User: The target is damage-inducible protein DinB from Actinomycetota.

Target sequence: MISLDMSLRHMAWADAKLFSALQELPESSLKCSYASPEWSVAHIAMHMLQGAEWYCYILTGSKWTDLREPETAADVAELSAYLQRMYTTLIEQCALPDDMVDFDDEDGMNSKPRAMVLAQAIYHSIEHRTQIAIALETSGNRAIDLDTYDLWHFLAQQER

Starting binder: SLSREERIERAYEAAVRIRDRLEDKDDASDEEIEELEEMLDRLRKIVRKSHGLYSYELYEILYELQDILRRLERNRRRRGGGDDDD

The predicted pose of the binder on its target:
Amino acid sequence: MISLDMSLRHMAWADAKLFSALQELPESSLKCSYASPEWSVAHIAMHMLQGAEWYCYILTGSKWTDLREPETAADVAELSAYLQRMYTTLIEQCALPDDMVDFDDEDGMNSKPRAMVLAQAIYHSIEHRTQIAIALETSGNRAIDLDTYDLWHFLAQQER
Amino acid sequence: SLSREERIERAYEAAVRIRDRLEDKDDASDEEIEELEEMLDRLRKIVRKSHGLYSYELYEILYELQDILRRLERNRRRRGGGDDDD
């Protein structure tokens, strides 16, 4: 069966590939939007980091960045670097038993199972990676081909 | 307890009141700084846990409060506000 470890490693690879692709697009592409102008590629990319920071916070109490919507390729690269650090933390958490984890939520103490937090991070990544592809496609930009982000392409990248 | 939407609405309204009170001040009391820091902590959690259900307005107020805090902290450092006020 596929492990959470492998699924998280696929997520990290897929989002690194996505952010690399975004760095190569014209900076105007960051303004492409899904649903409303405010829900832009730039905003979704920033929010992908914020989601990962939330799951790392739940599991470890880690601190957050105050990075905002990227405006340049260098900004996207910075977000990608922080995102990958967050994903490294999530992958490390796979070595721990599936216990309830207590954390200080926005309205008081809360508790969640470690394995479900890790799985939720994968779903969050898929949701927003898809939204970025849709936002670009809505503007006629097909640079993100989600077929190349699947498990089979990830498997082909792995060495023995 | 309040619904998630009601909690967020109340947080937004409280954040706006703090912005309105502090946006034009050069100095703020220790209590006002602490209140601002607590609101920022709450807003940071809210936006990070969201799947995008809550609007751009939360980000706008978050950014405004962050900028106010940076300005007030900078002003305190210039005035020696916290160690040797003379």

Expert: All structures and outcomes here are computed predictions, untested by experiment.

User: What does H51L do to the starting binder, our first template?

Expert: It is predicted to impair binding. The binder's loop residue His51 hydrogen-bonds to the target's Glu127, whereas leucine only rests against the target's His124. Nonpolar contact seems a poor substitute for that bond, and the template keeps histidine.

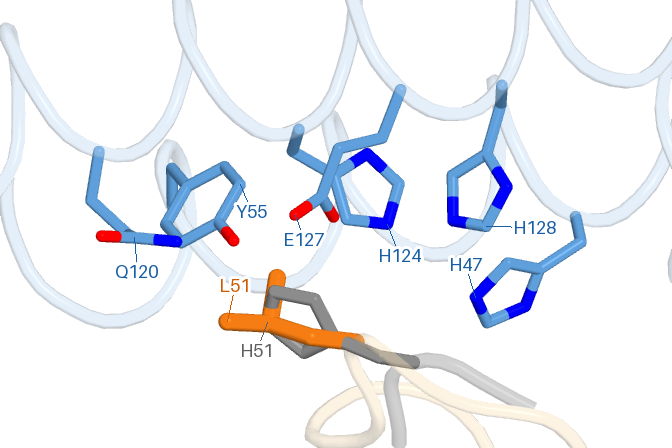
H51L near the target's His124 and Glu127, with the old side chain gray, the new one orange and target residues blue. These views use one predicted model apiece and draw its polar contacts as dashes; only those that persist from model to model count as bonds in the text.

User: And Q66L, in helix 3?

Expert: Computed binding holds steady, so the template stays. The binder's Gln66 hydrogen-bonds to the target's Asp66 and Arg68, while leucine simply leans on Asp66. New contacts from the binder's Tyr63, including a hydrogen bond to the target's Gln50, may compensate.

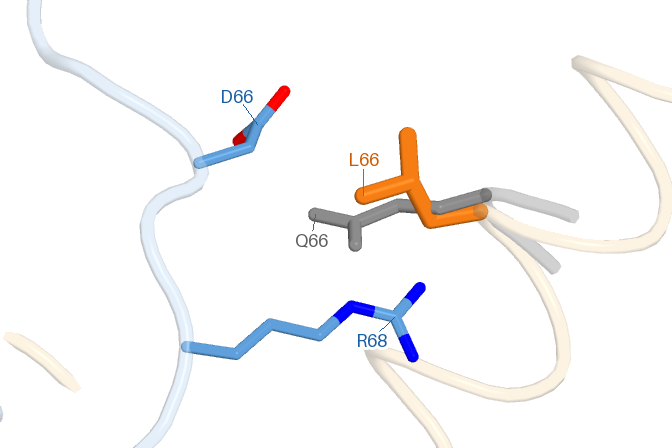
Q66L beside the target's Asp66 and Arg68.

User: What about R48G, in helix 2?

Expert: The modelled interface improves, and this mutant becomes the template. The binder's Arg48 lies against the target's Gln50, Trp54 and Trp64, pairs with Glu53 and bonds to the Thr65 backbone. Glycine only grazes the surface, but the binder's Asp41, Arg44 and Lys45 gain hydrogen bonds to the target's Trp64, Thr65 backbone and Tyr57, respectively. Removing arginine may let the helix settle more favorably.

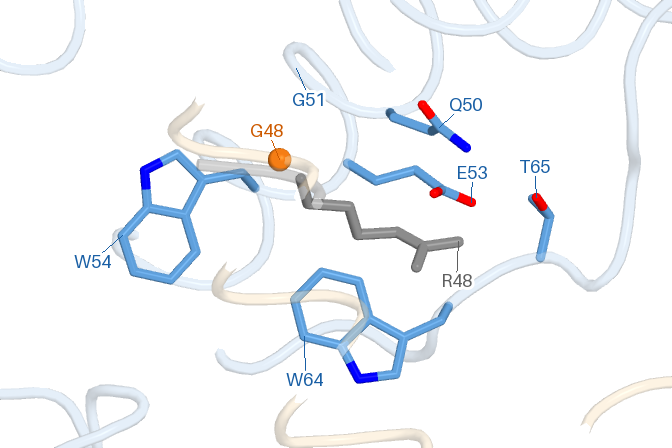
R48G with the target's Gln50, Glu53, Trp54 and Trp64.

User: How do Y56N, Y59W and Q66L fare together in helix 3?

Expert: This mutant comes out behind in the prediction and is dropped. The binder's Asn56 still touches the target's Glu38 but lacks tyrosine's contact with His43 and hydrogen bond to Glu69. Tryptophan at 59 trades the target's Trp39 for Met46 and Gln50, and the binder's residues 66 and 70 lose their bonds to the target's Asp66 backbone. Q66L alone is neutral on the earlier template, which points tentatively to the other replacements.

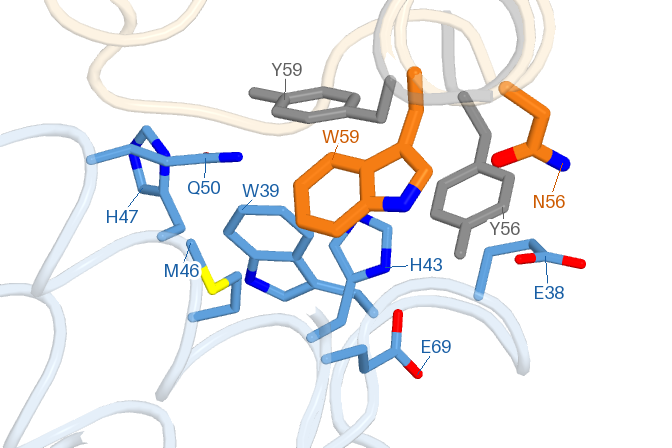
Y56N and Y59W near the target's Glu38, Trp39, His43 and Gln50.

User: What happens with K49R, in helix 2?

Expert: The prediction barely moves, and lysine stays. Both side chains lie against the target's Trp54 and form a salt bridge with Asp105, although arginine lacks lysine's bridge to Glu106. Either positive residue appears to suit this acidic loop.

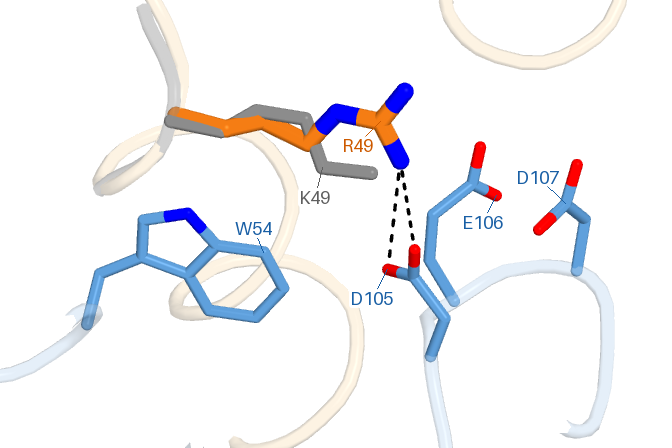
K49R beside the target's Trp54, Asp105 and Glu106.

User: Suppose G48Y is combined with L53R and Y63H in helix 3?

Expert: The mutant finishes level in the prediction, leaving the template as it is. The binder's Tyr48 reaches the target's Gln50, Glu53, Trp64 and Leu67, and its Arg53 keeps leucine's contact with Trp39. Histidine at 63 bonds to the target's Arg68, where tyrosine bonds to Gln50. Gains and losses may cancel, but position 48 evidently can hold a large side chain in this combination.

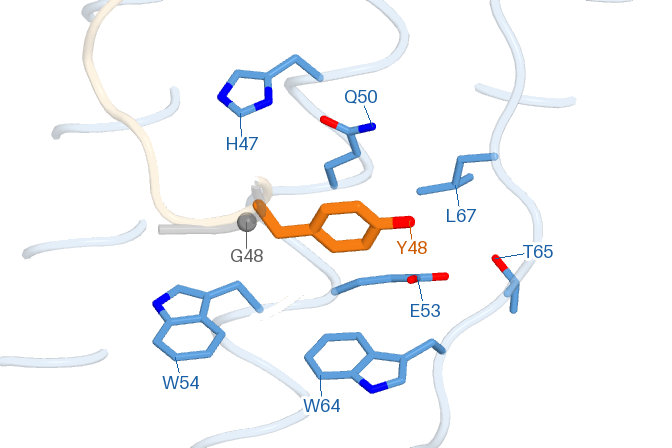
G48Y among the target's Gln50, Glu53, Trp64 and Leu67.

User: What about R7I, R44S and Y63W, one in each helix?

Expert: Computed binding goes down sharply, with no reliable placement of the binder, so none is kept. In the template, Arg7 pairs with the target's Glu106 and Asp107, Arg44 holds the target's Trp64 and Thr65, and Tyr63 bonds to the target's Gln50. Losing positive charge against acidic loops could be costly, but the individual effects cannot be separated.

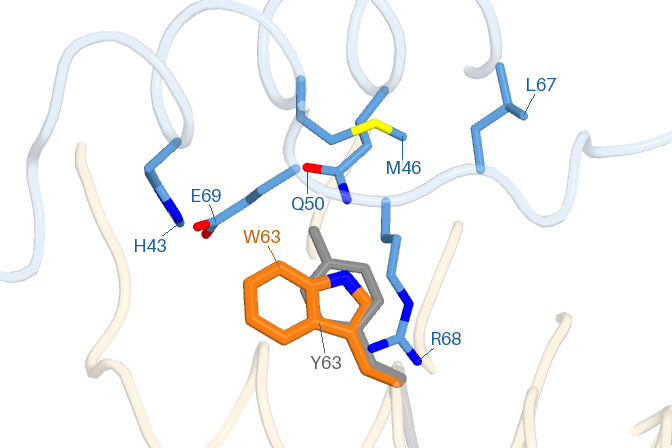
Y63W laid onto the template's pose, near the target's Gln50 and Arg68.

User: And Q66M by itself?

Expert: Predicted binding is essentially unchanged, and the template remains. Methionine keeps glutamine's contact with the target's Asp66 but gives up the hydrogen bond to its backbone. As with leucine, polarity here seems dispensable.

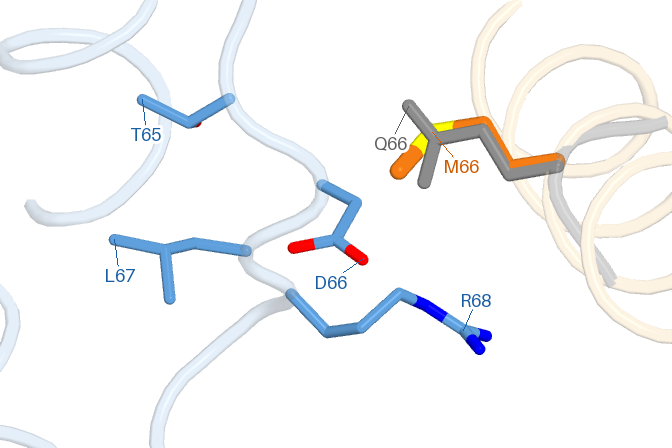
Q66M beside the target's Asp66 and Arg68.

User: How does a mutant with R7Y, K45M and R70E do?

Expert: The modelled interface deteriorates, and the mutant is set aside. The binder's Tyr7 cannot make arginine's salt bridges to the target's Glu106 and Asp107. Methionine at 45 stays against the target's Trp54, Tyr57 and Trp64 but loses lysine's hydrogen bonds to Tyr57 and Asp104. Glutamate at 70 pairs with the target's Arg68 yet sits near the like-charged Asp66. Each replacement removes a positive charge, a plausible shared cause.

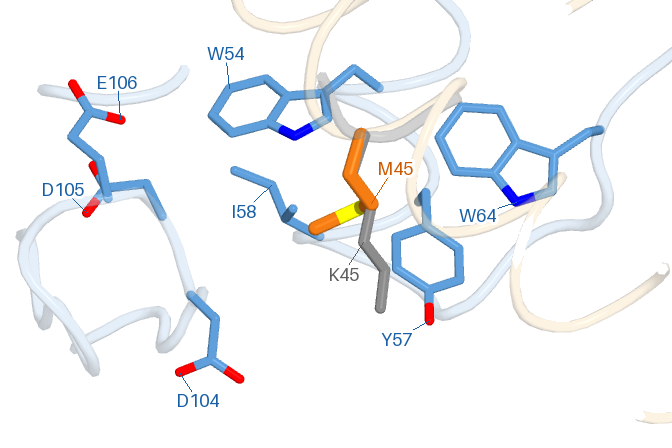
K45M near the target's Trp54, Tyr57, Trp64 and Asp104.

User: What does Y54W change in helix 3?

Expert: It leaves computed binding about where it is and is not adopted. Either ring only brushes the target's Trp39, so the larger one has little to add.

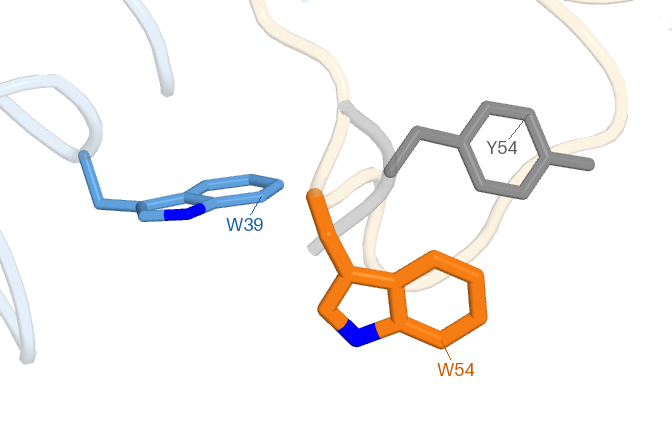
Y54W near the target's Trp39.

User: What about R42K in helix 2, with H51E and G52S in the following loop?

Expert: They are predicted to impair binding severely, leaving the binder's position uncertain, and the template stays. Its Arg42 and Gly52 make only glancing contact, but its His51 bonds to the target's Glu127. A glutamate there would probably be repelled, and losing glycine could strain the loop, though neither effect is isolated.

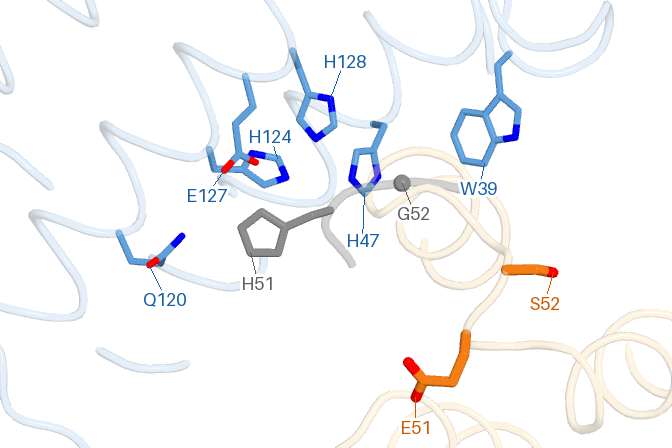
H51E and G52S laid onto the template's pose, near the target's Trp39, His47 and Glu127.

User: And D41Y in helix 2, together with K45R and H51R?

Expert: Computed binding goes down, so these are not carried forward. The binder's Tyr41 touches the target's Tyr57 in place of aspartate's bond to Trp64. Arginine at 45 pairs with the target's Asp104 but leaves Trp54, Tyr57 and Trp64. Arginine at 51 bridges to the target's Glu127, while the binder's Arg7 and Lys49 lose their bridges to Glu106. The new charge pairs apparently do not make up for the losses.

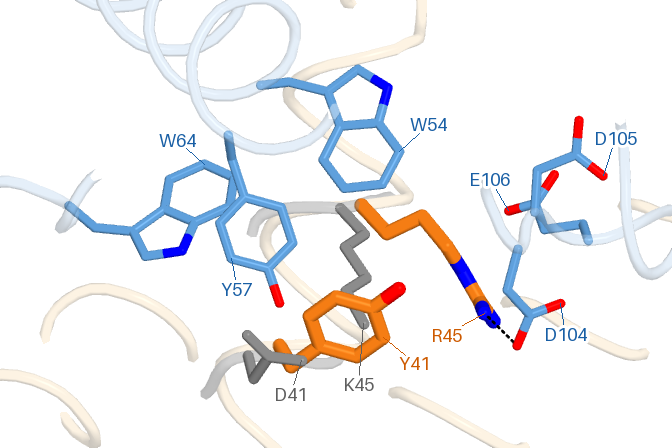
D41Y and K45R near the target's Tyr57, Trp64 and Asp104.

User: What do Y54E, Y59N and Q66M do in helix 3?

Expert: This mutant comes out ahead in the prediction and is the new template. The binder's Glu54 makes no lasting contact, and its Met66 rests on the target's Asp66. Asparagine at 59 exchanges tyrosine's contacts with the target's Trp39 and His43 for a hydrogen bond to Gln50. The binder's Ser55 gains a bond to the target's His43, while Tyr56 loses its bond to Glu69 and Tyr63 switches from Gln50 to the Glu69 backbone. Q66M is neutral alone, so a better polar fit around 59 is plausible, but Y54E may also contribute.

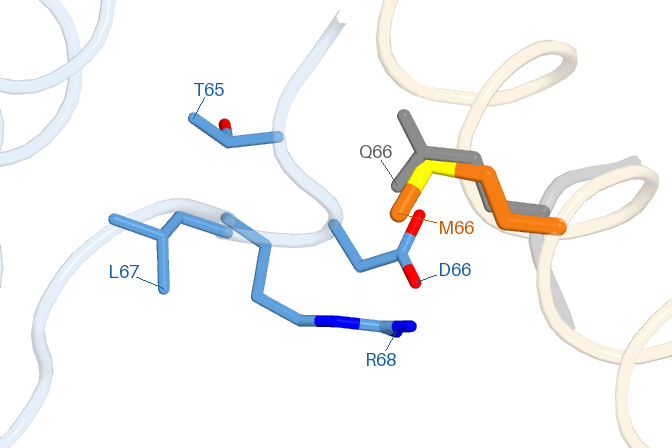
Q66M next to the target's Asp66 and Arg68.

User: How about D26E, in a loop, with R44Q and L53P?

Expert: The modelled interface is no better or worse, and the template stands. Binder residue 26 has no stable target contact either way, and proline at 53 still meets the target's Trp39. Glutamine at 44 loses the salt bridge to the target's Asp66 but preserves the Trp64 contact and Thr65 backbone bond, which may matter more than charge.

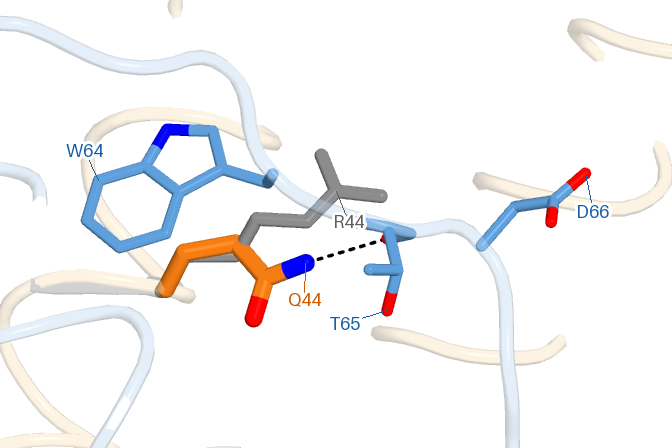
R44Q beside the target's Trp64, Thr65 and Asp66.

User: And R78A, further along helix 3?

Expert: It makes no real difference to the prediction and is not kept. Neither side chain engages the target consistently.

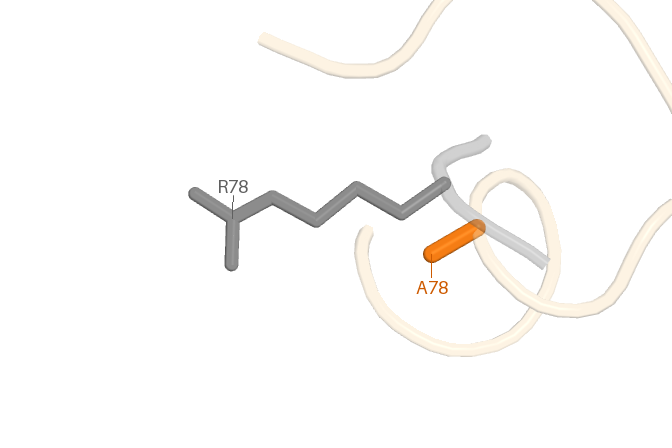
R78A, with no target residue close enough to draw.

User: What does K45E do?

Expert: The modelled interface deteriorates markedly, so lysine stays. Glutamate still lies against the target's Trp54, Tyr57 and Trp64, but the hydrogen bonds to Tyr57 and Asp104 and the salt bridge to Asp104 disappear. The binder's Lys49 also loses its bridge to the target's Glu106. A negative charge is probably repelled by this acidic loop.

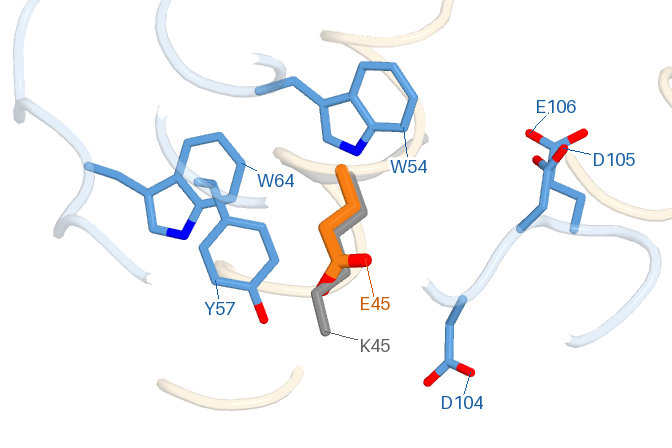
K45E among the target's Trp54, Tyr57, Trp64 and Asp104.

User: And S50V, in the loop after helix 2?

Expert: It falls far behind in the prediction, with no dependable binding arrangement, and is dropped. The binder's Ser50 bonds to the target's His47 through its backbone, which valine also has, so contacts alone do not explain this. The branched side chain may crowd or distort the loop.

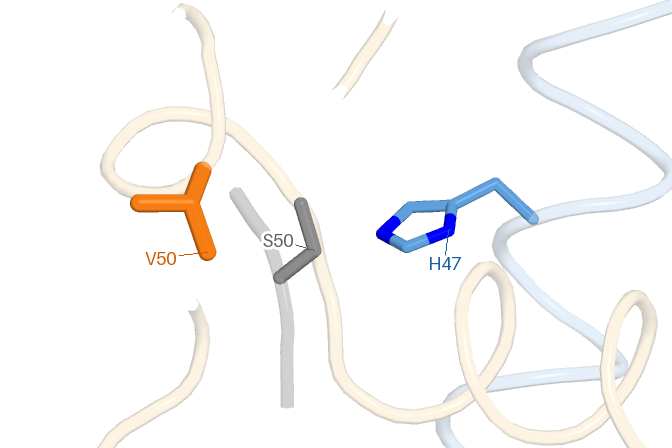
S50V laid onto the template's pose, by the target's His47.

User: Which design is best overall?

Expert: The template carrying R48G, Y54E, Y59N and Q66M, which has a confidently modelled interface and is predicted to bind better than the start.

Final binder: SLSREERIERAYEAAVRIRDRLEDKDDASDEEIEELEEMLDRLRKIVGKSHGLESYELNEILYELMDILRRLERNRRRRGGGDDDD

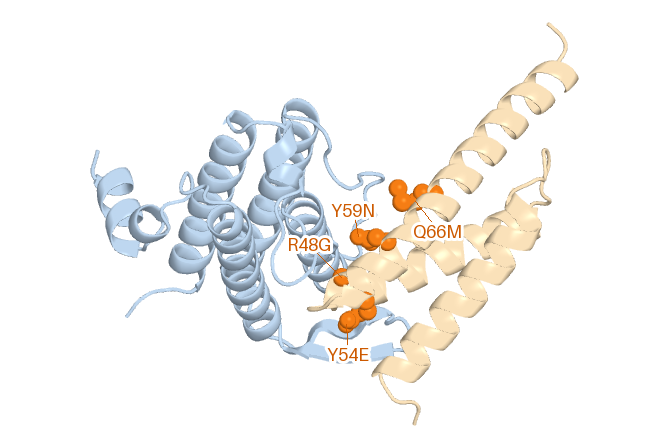
The final complex, with the target pale blue, the binder pale orange and side chains that differ from the start as orange spheres.

User: What does this target want from a binder?

Expert: The predictions favor positive side chains at binder positions 7, 45 and 49, facing the target's acidic stretch from Asp104 to Asp107. Lysine suits 45, where it also lies along the target's aromatic rings, while 49 accepts lysine or arginine. In the binder's loop, they favor Ser50 and His51, bonding to the target's His47 and Glu127.

Glycine beats arginine at binder position 48, and Asn59 looks suitable for the target's Gln50, though it appears only alongside other replacements. Arginine or glutamine can serve at 44, and positions 54, 66 and 78 seem tolerant. The predictions argue against a negative charge at 45, valine at 50, leucine at 51, and removing several positive interface residues at once.